# Reading the interface between a nanobody and an ESAT-6-like protein

Target, an ESAT-6-like protein from Paenibacillus: MTKIKINPEQLDEAAARFLACSQSNLDMAVELKAIIDGMSGEWEGVTRERFYQSYTGSHEQLQSVSETLKMIGEELKAISGRFRSADESS

Starting nanobody: EVQLVESGGGLVQAGGSLRLSCAASGSISSFNELGWYRQAPGKQRVVVASIILGFLYLYSNSVKGRFTISRDNAKNTVYLQMNSLKPEDTAVYYCWLYKNPSEEYWGQGTQVTVSS

Predicted structure:
Amino acid sequence: MTKIKINPEQLDEAAARFLACSQSNLDMAVELKAIIDGMSGEWEGVTRERFYQSYTGSHEQLQSVSETLKMIGEELKAISGRFRSADESS
Amino acid sequence: EVQLVESGGGLVQAGGSLRLSCAASGSISSFNELGWYRQAPGKQRVVVASIILGFLYLYSNSVKGRFTISRDNAKNTVYLQMNSLKPEDTAVYYCWLYKNPSEEYWGQGTQVTVSS
Repeated sequence: MTKIKINPEQLDEAAARFLACSQSNLDMAVELKAIIDGMSGEWEGVTRERFYQSYTGSHEQLQSVSETLKMIGEELKAISGRFRSADESS
Repeated sequence: EVQLVESGGGLVQAGGSLRLSCAASGSISSFNELGWYRQAPGKQRVVVASIILGFLYLYSNSVKGRFTISRDNAKNTVYLQMNSLKPEDTAVYYCWLYKNPSEEYWGQGTQVTVSS
């Protein structure tokens, strides 16, 4: 495996990308939920129930991906912060 | 639970070299971050070097070019090669493995003393 030397600035950039992607994914999930919720008019009971159950599962998966991306971004920032602190202490 | 045991510390003259080892009682390949910290007398413990996700290598500015972190997954061991040692490198060196806030392990530390 190729070893890659990196610095705190590179970690900050990657972290920002993960956090931005997390927020974009969450915004998409919220937008799609609003669309689906707005269709609460005259649906047939069984058909609507089946669709809603399927969508609810997918919505939960989208939220889980957003949380994972956020956690990764926050961890990269934490790593960068530890090295910046070490450099300020030396 | 993983136990970490550091070795290889000691007294060395400035300009010398030491190699620290950190033997883990379990697999190190499952951890997202591996590293070495040090604590000089009267100072806070600070990071020296890390391997992230097995391939990203970071070094504090004070040790860049002089120290090299490495690992051997088959032996579950993390290393720190320390060259061109300076009195400022005098500290207790700690091995560290991190997966998440609930799964983090520290060694007991090994003393490195660099005399002029």

The site combines the target's N-terminal stretch, roughly K3 to N7, with a helical face carrying hydrophobic I79 and F83 and charged E75, R82 and D87. The nanobody's CDR2 pairs with the stretch through backbone hydrogen bonds, while side chains from its CDRs and framework meet the helix. Both chains are numbered sequentially, without an antibody numbering scheme. Every structure and effect here is predicted, and none comes from a binding measurement.

## Design 1

L56I/Y57N is predicted to bind far worse than the start. Originally, CDR2's L56 lies against target I4 and I6, while Y57 rests on K3 and K5 and makes backbone hydrogen bonds with I4 and I6. The variant has no reliable pose, so the cause is unclear.

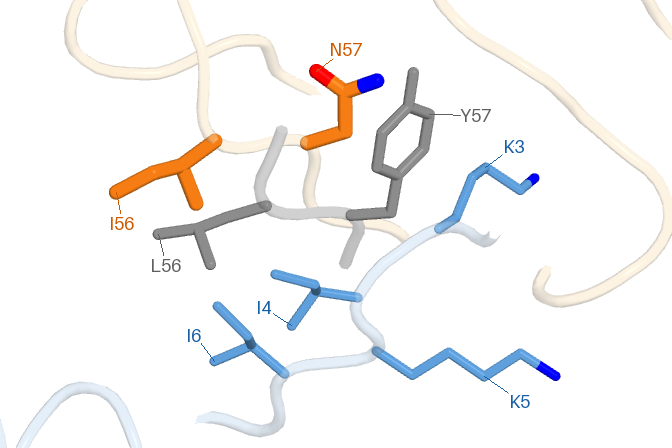
Y57N and L56I beside target K3, I4, K5 and I6, with old side chains gray, new ones orange and target residues blue. Only one of the repeated predictions is pictured each time, with dashes for its possible hydrogen bonds; some don't hold up in repeat predictions, and the text doesn't count them.

## Design 2

N32L/F55I ranks higher than the start. In CDR1, N32 had no steady partner, whereas leucine leans on target E75. In CDR2, I55 gives up phenylalanine's packing on target M1 and I4 but keeps the backbone bond to I4, so the ring seems dispensable. Both changes carry forward.

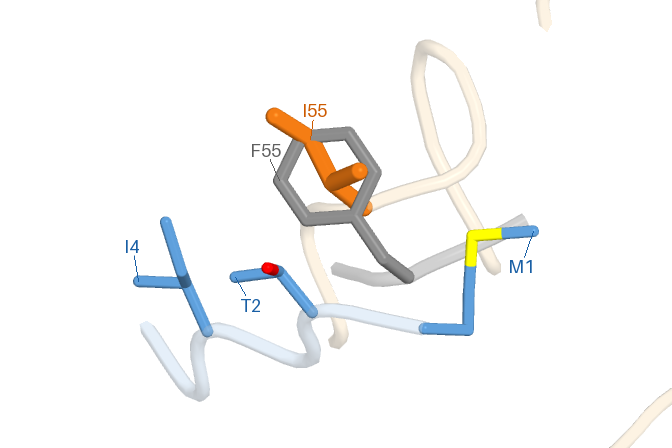
F55I with target M1, T2 and I4.

## Design 3

With S50H/Y57F/Y98N, the modelled interaction is weaker than in design 2. CDR2's H50 reaches target I79 as well as F83, but F57 loses K5. CDR3's N98 still hydrogen-bonds to target E75 without packing against it, and binder W96 leaves target R82. The lost packing may outweigh the gains.

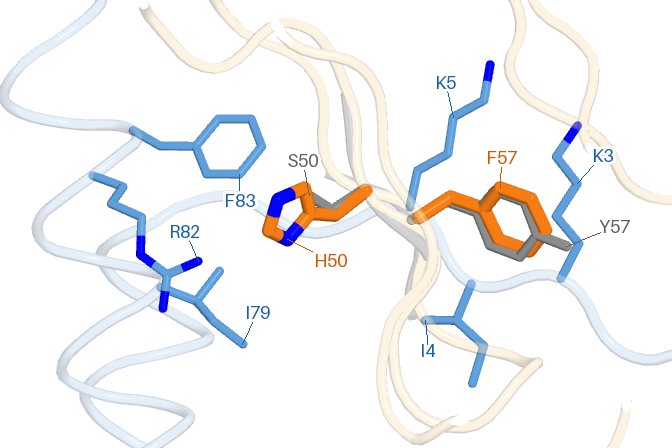
Y57F and S50H near target K3, K5, I79 and F83.

## Design 4

I52L/I55L is expected to reduce affinity relative to design 2. CDR2's residue 52 keeps target I79 and trades L11 for L76, while L55 adds packing on I4. Binder L58 slips off target N7 and P8, but these exchanges do not clearly explain the drop.

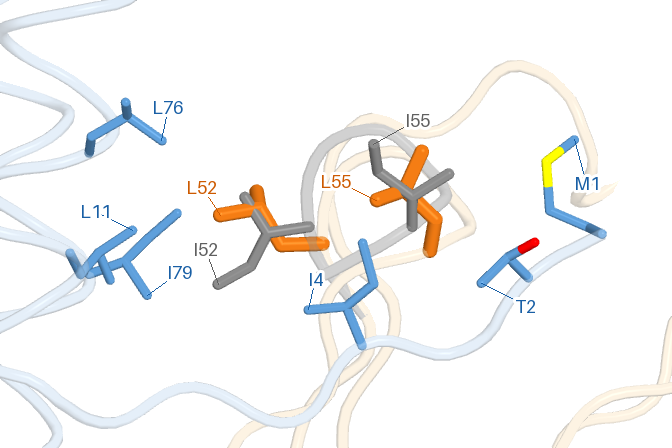
I52L and I55L with target I4, L11, L76 and I79.

## Design 5

L32Y/E33K/P101T ranks far below design 2. No dependable pose emerges. CDR1's E33 had formed a salt bridge with target R82, and lysine there would plausibly be repelled. Disturbing L32 and CDR3's P101, both near target E75, could also contribute.

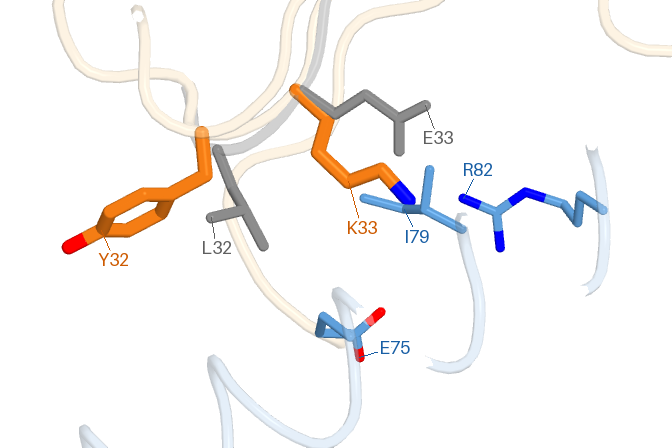
E33K and L32Y laid onto the earlier design's pose, near target E75, I79 and R82.

## Design 6

L53F/L58I is predicted to bind better than design 2. In CDR2, residue 53 keeps target L76 and exchanges F18 for I72, while I58 retains leucine's partners, I6, N7, P8 and F83. A snugger hydrophobic fit is possible, though the contacts cannot show which change helps. This becomes the best design so far.

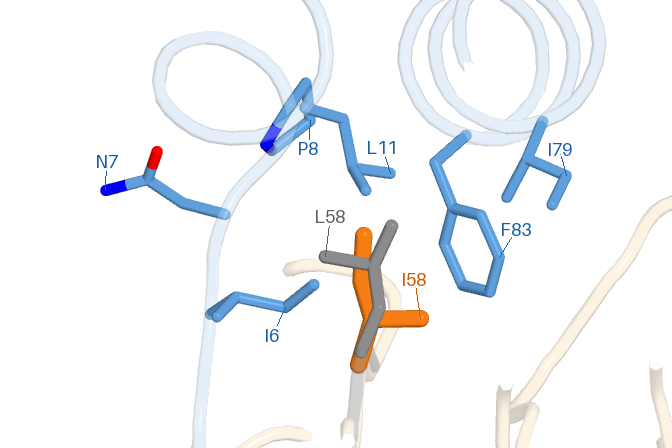
L58I among target I6, N7, P8 and F83.

## Design 7

Predicted affinity is far lower for Y57P/Y59N than for design 6. P57 loses the backbone bonds to target I4 and I6, and the neighbouring bond from binder I55 goes too. Proline has no backbone NH and suits strand pairing poorly. Also in CDR2, N59 only grazes target K5, which tyrosine had covered.

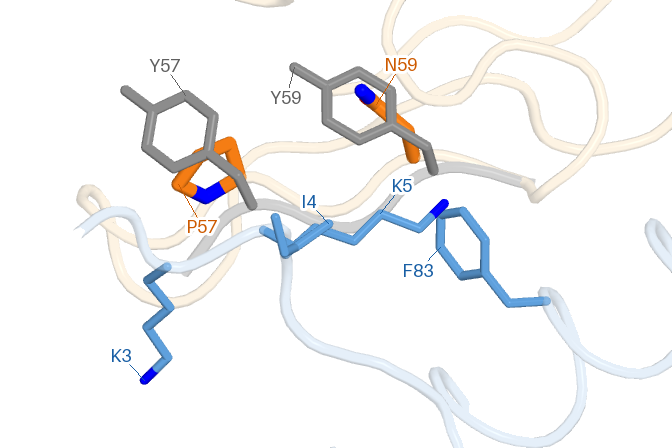
Y57P and Y59N with target K3, I4, K5 and F83.

## Design 8

I52Y/I55W/Y57Q also ranks far below design 6. Its pose is too uncertain to interpret. Tyrosine may be too large where I52 sat against target L11 and I79, but the other changes both affect residues paired with the target's backbone.

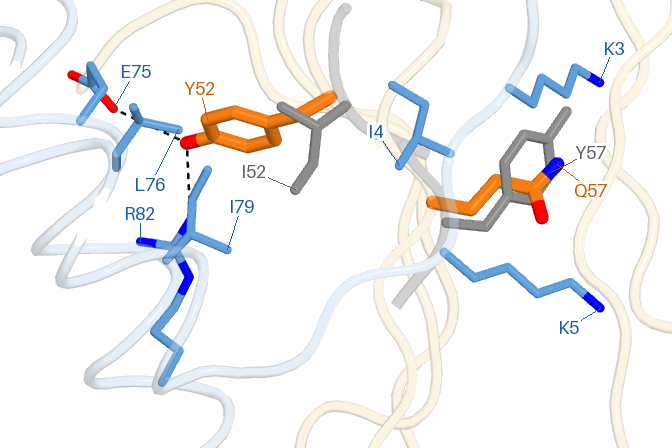
Y57Q and I52Y near target K3, I4, K5 and I79.

## Design 9

I55E/L56E makes the modelled interaction much weaker than in design 6. E55 loses the backbone bond to target I4, and E56 keeps I6 but lets go of I4. Despite the target's nearby lysines, no salt bridge forms. These hydrophobic isoleucines are probably poor partners for carboxylates.

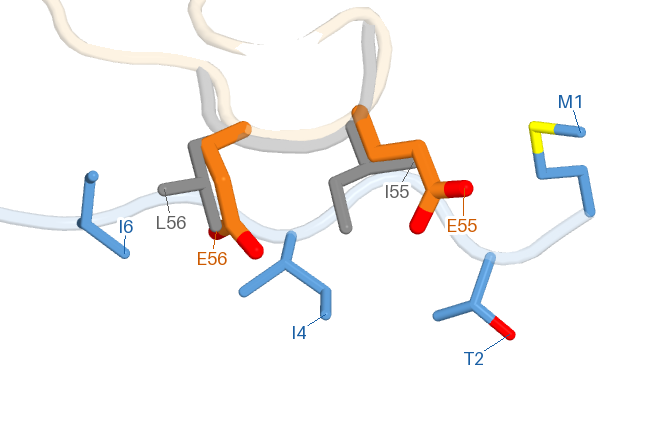
L56E and I55E beside target I4 and I6.

## Design 10

I52V/I58L is predicted to bind worse than design 6. The shorter V52 holds target I79 but no longer reaches L11. L58 keeps target I6 and F83, swapping N7 and P8 for I79. Valine may leave this hydrophobic patch underfilled.

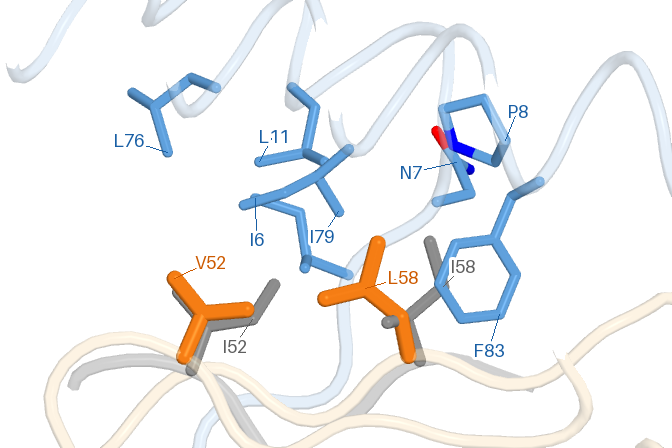
I58L and I52V with target I6, L11, I79 and F83.

## Design 11

E33D/Y59R/W96R is expected to reduce affinity sharply from design 6. No trustworthy pose is available. Aspartate shortens the binder's reach toward target R82, while the arginines replace aromatics that lay on K5 and R82, so charge repulsion is a reasonable suspect.

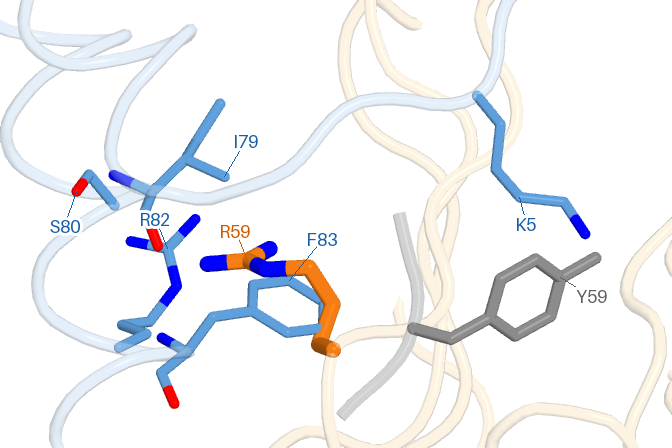
Y59R laid onto the earlier design's pose, with target K5, R82 and F83.

## Design 12

I52L/W96D/Y98R ranks higher than design 6. In CDR3, R98 replaces tyrosine's hydrogen bond and packing on target E75 with a salt bridge, although it also approaches R82. D96 gives up tryptophan's contact with R82 and finds no steady partner, but its charge might offset the neighbouring arginines.

L52 again trades target L11 for L76, and binder I58 now covers L11. Binder S60 and P101 pick up target F83 and M71, respectively. I52L also appeared in the lower-ranked design 4, so its own effect is unresolved. All three changes carry forward.

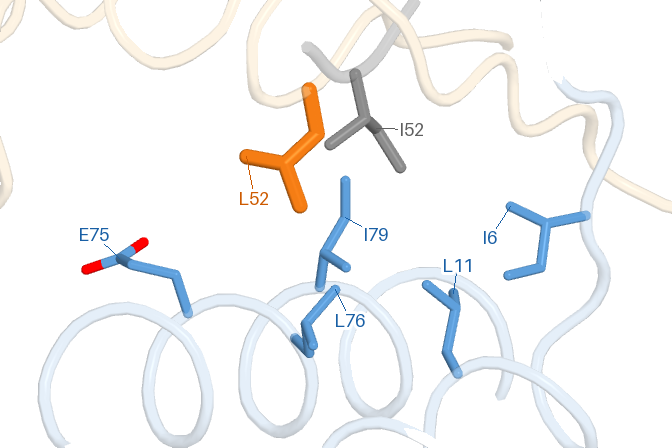
I52L among target L11, L76 and I79.

## Design 13

Y57K/Y59N is predicted to bind far worse than design 12. K57 sits near the like-charged target K3 and loses both tyrosine's packing and the backbone bonds to I4 and I6. N59 no longer covers target K5. Aromatic rings seem better suited to lying along these lysines.

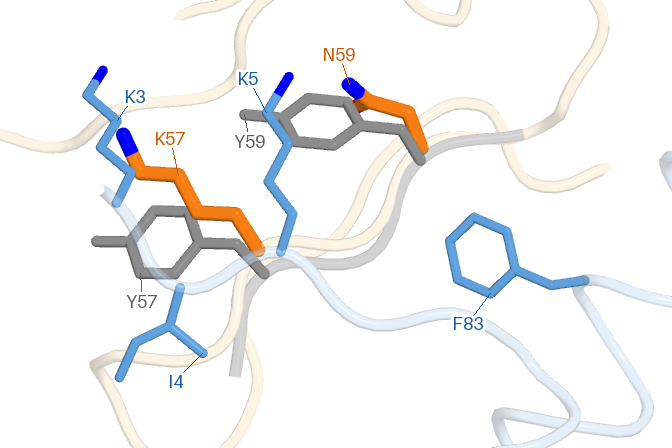
Y57K and Y59N near target K3, I4, K5 and F83.

## Design 14

F53Y/L56F gives lower predicted affinity than design 12. Y53 hydrogen-bonds to target E75 but abandons I72 and L76, while F56 keeps leucine's partners, I4 and I6. Binder L52 also loses target L76. The new polar contact may not repay the lost hydrophobic packing.

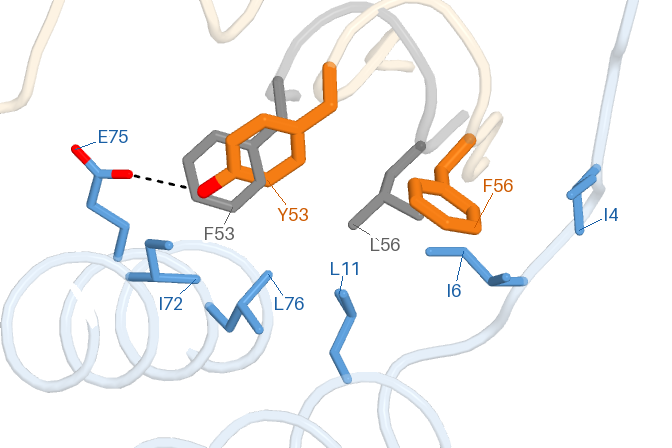
L56F and F53Y with target I4, I6, I72, E75 and L76.

## Design 15

L32F/F53L/I58V ranks lower than design 12. F32 spreads across target E75, L76 and I79, but L53 loses L76 and scarcely reaches I72, and V58 loses I79. Extra bulk in CDR1 apparently cannot make up for smaller side chains in CDR2.

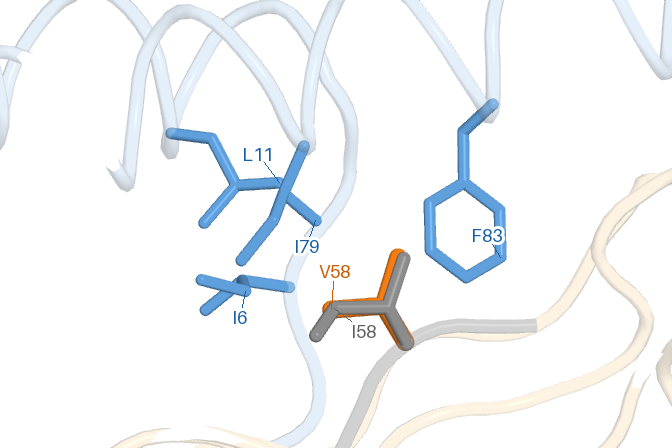
I58V with target I6, L11, I79 and F83.

## Design 16

With L32N/I58Y/R98K, the modelled interaction is far weaker than in design 12. Y58 hydrogen-bonds to target D87 and the F83 backbone but leaves I6, L11 and I79, suggesting it fits that pocket poorly. K98 loses the salt bridge to target E75 while staying near R82, and N32 hardly meets E75.

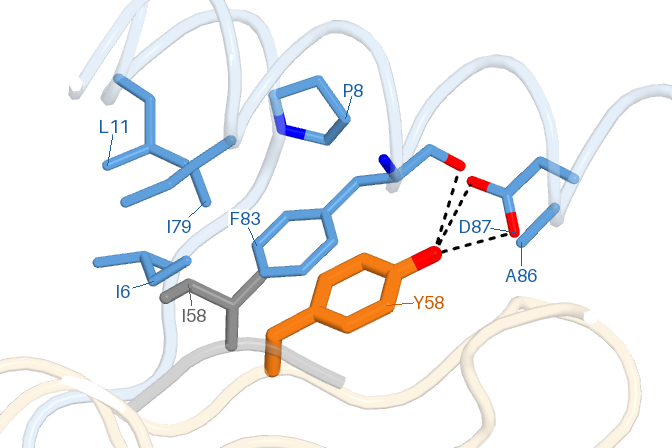
I58Y among target I6, L11, I79, F83 and D87.

## What the predictions favor

Design 12 is the best overall, carrying N32L/I52L/L53F/F55I/L58I/W96D/Y98R. It ranks far above the start, and its modelled interface is moderately confident.

Final nanobody: EVQLVESGGGLVQAGGSLRLSCAASGSISSFLELGWYRQAPGKQRVVVASILFGILYIYSNSVKGRFTISRDNAKNTVYLQMNSLKPEDTAVYYCDLRKNPSEEYWGQGTQVTVSS

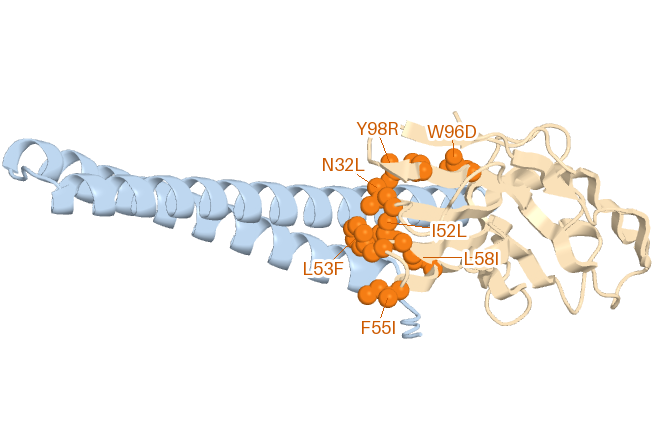
The final complex, with the target pale blue, the binder pale orange and side chains that differ from the start as orange spheres.

Every design changes several residues together, so these preferences are inferences. The predictions favor an intact CDR2 strand, with binder I55 and Y57 bonded to the backbone of target I4 and I6. Leucine at 56 covers those isoleucines, and tyrosines at 57 and 59 lie along the target's lysines. Every design that replaces Y57 ranks lower.

Against the helices, they favor well-fitted hydrophobic side chains: leucine or isoleucine at binder 52 on target I79, phenylalanine at 53 on I72 and L76, and isoleucine at 58 among I6, L11, I79 and F83. Around these, binder E33 pairs with target R82, while R98 and L32 meet E75. Framework Y37, V47 and N61 add contacts with target R82, F83 and D87, though none was varied.

The things to avoid are proline or charged residues in the paired strand, positive charge at binder 33, and shrinking the hydrophobic side chains at 52, 53 and 58 or trading their packing for a tyrosine's hydrogen bonds.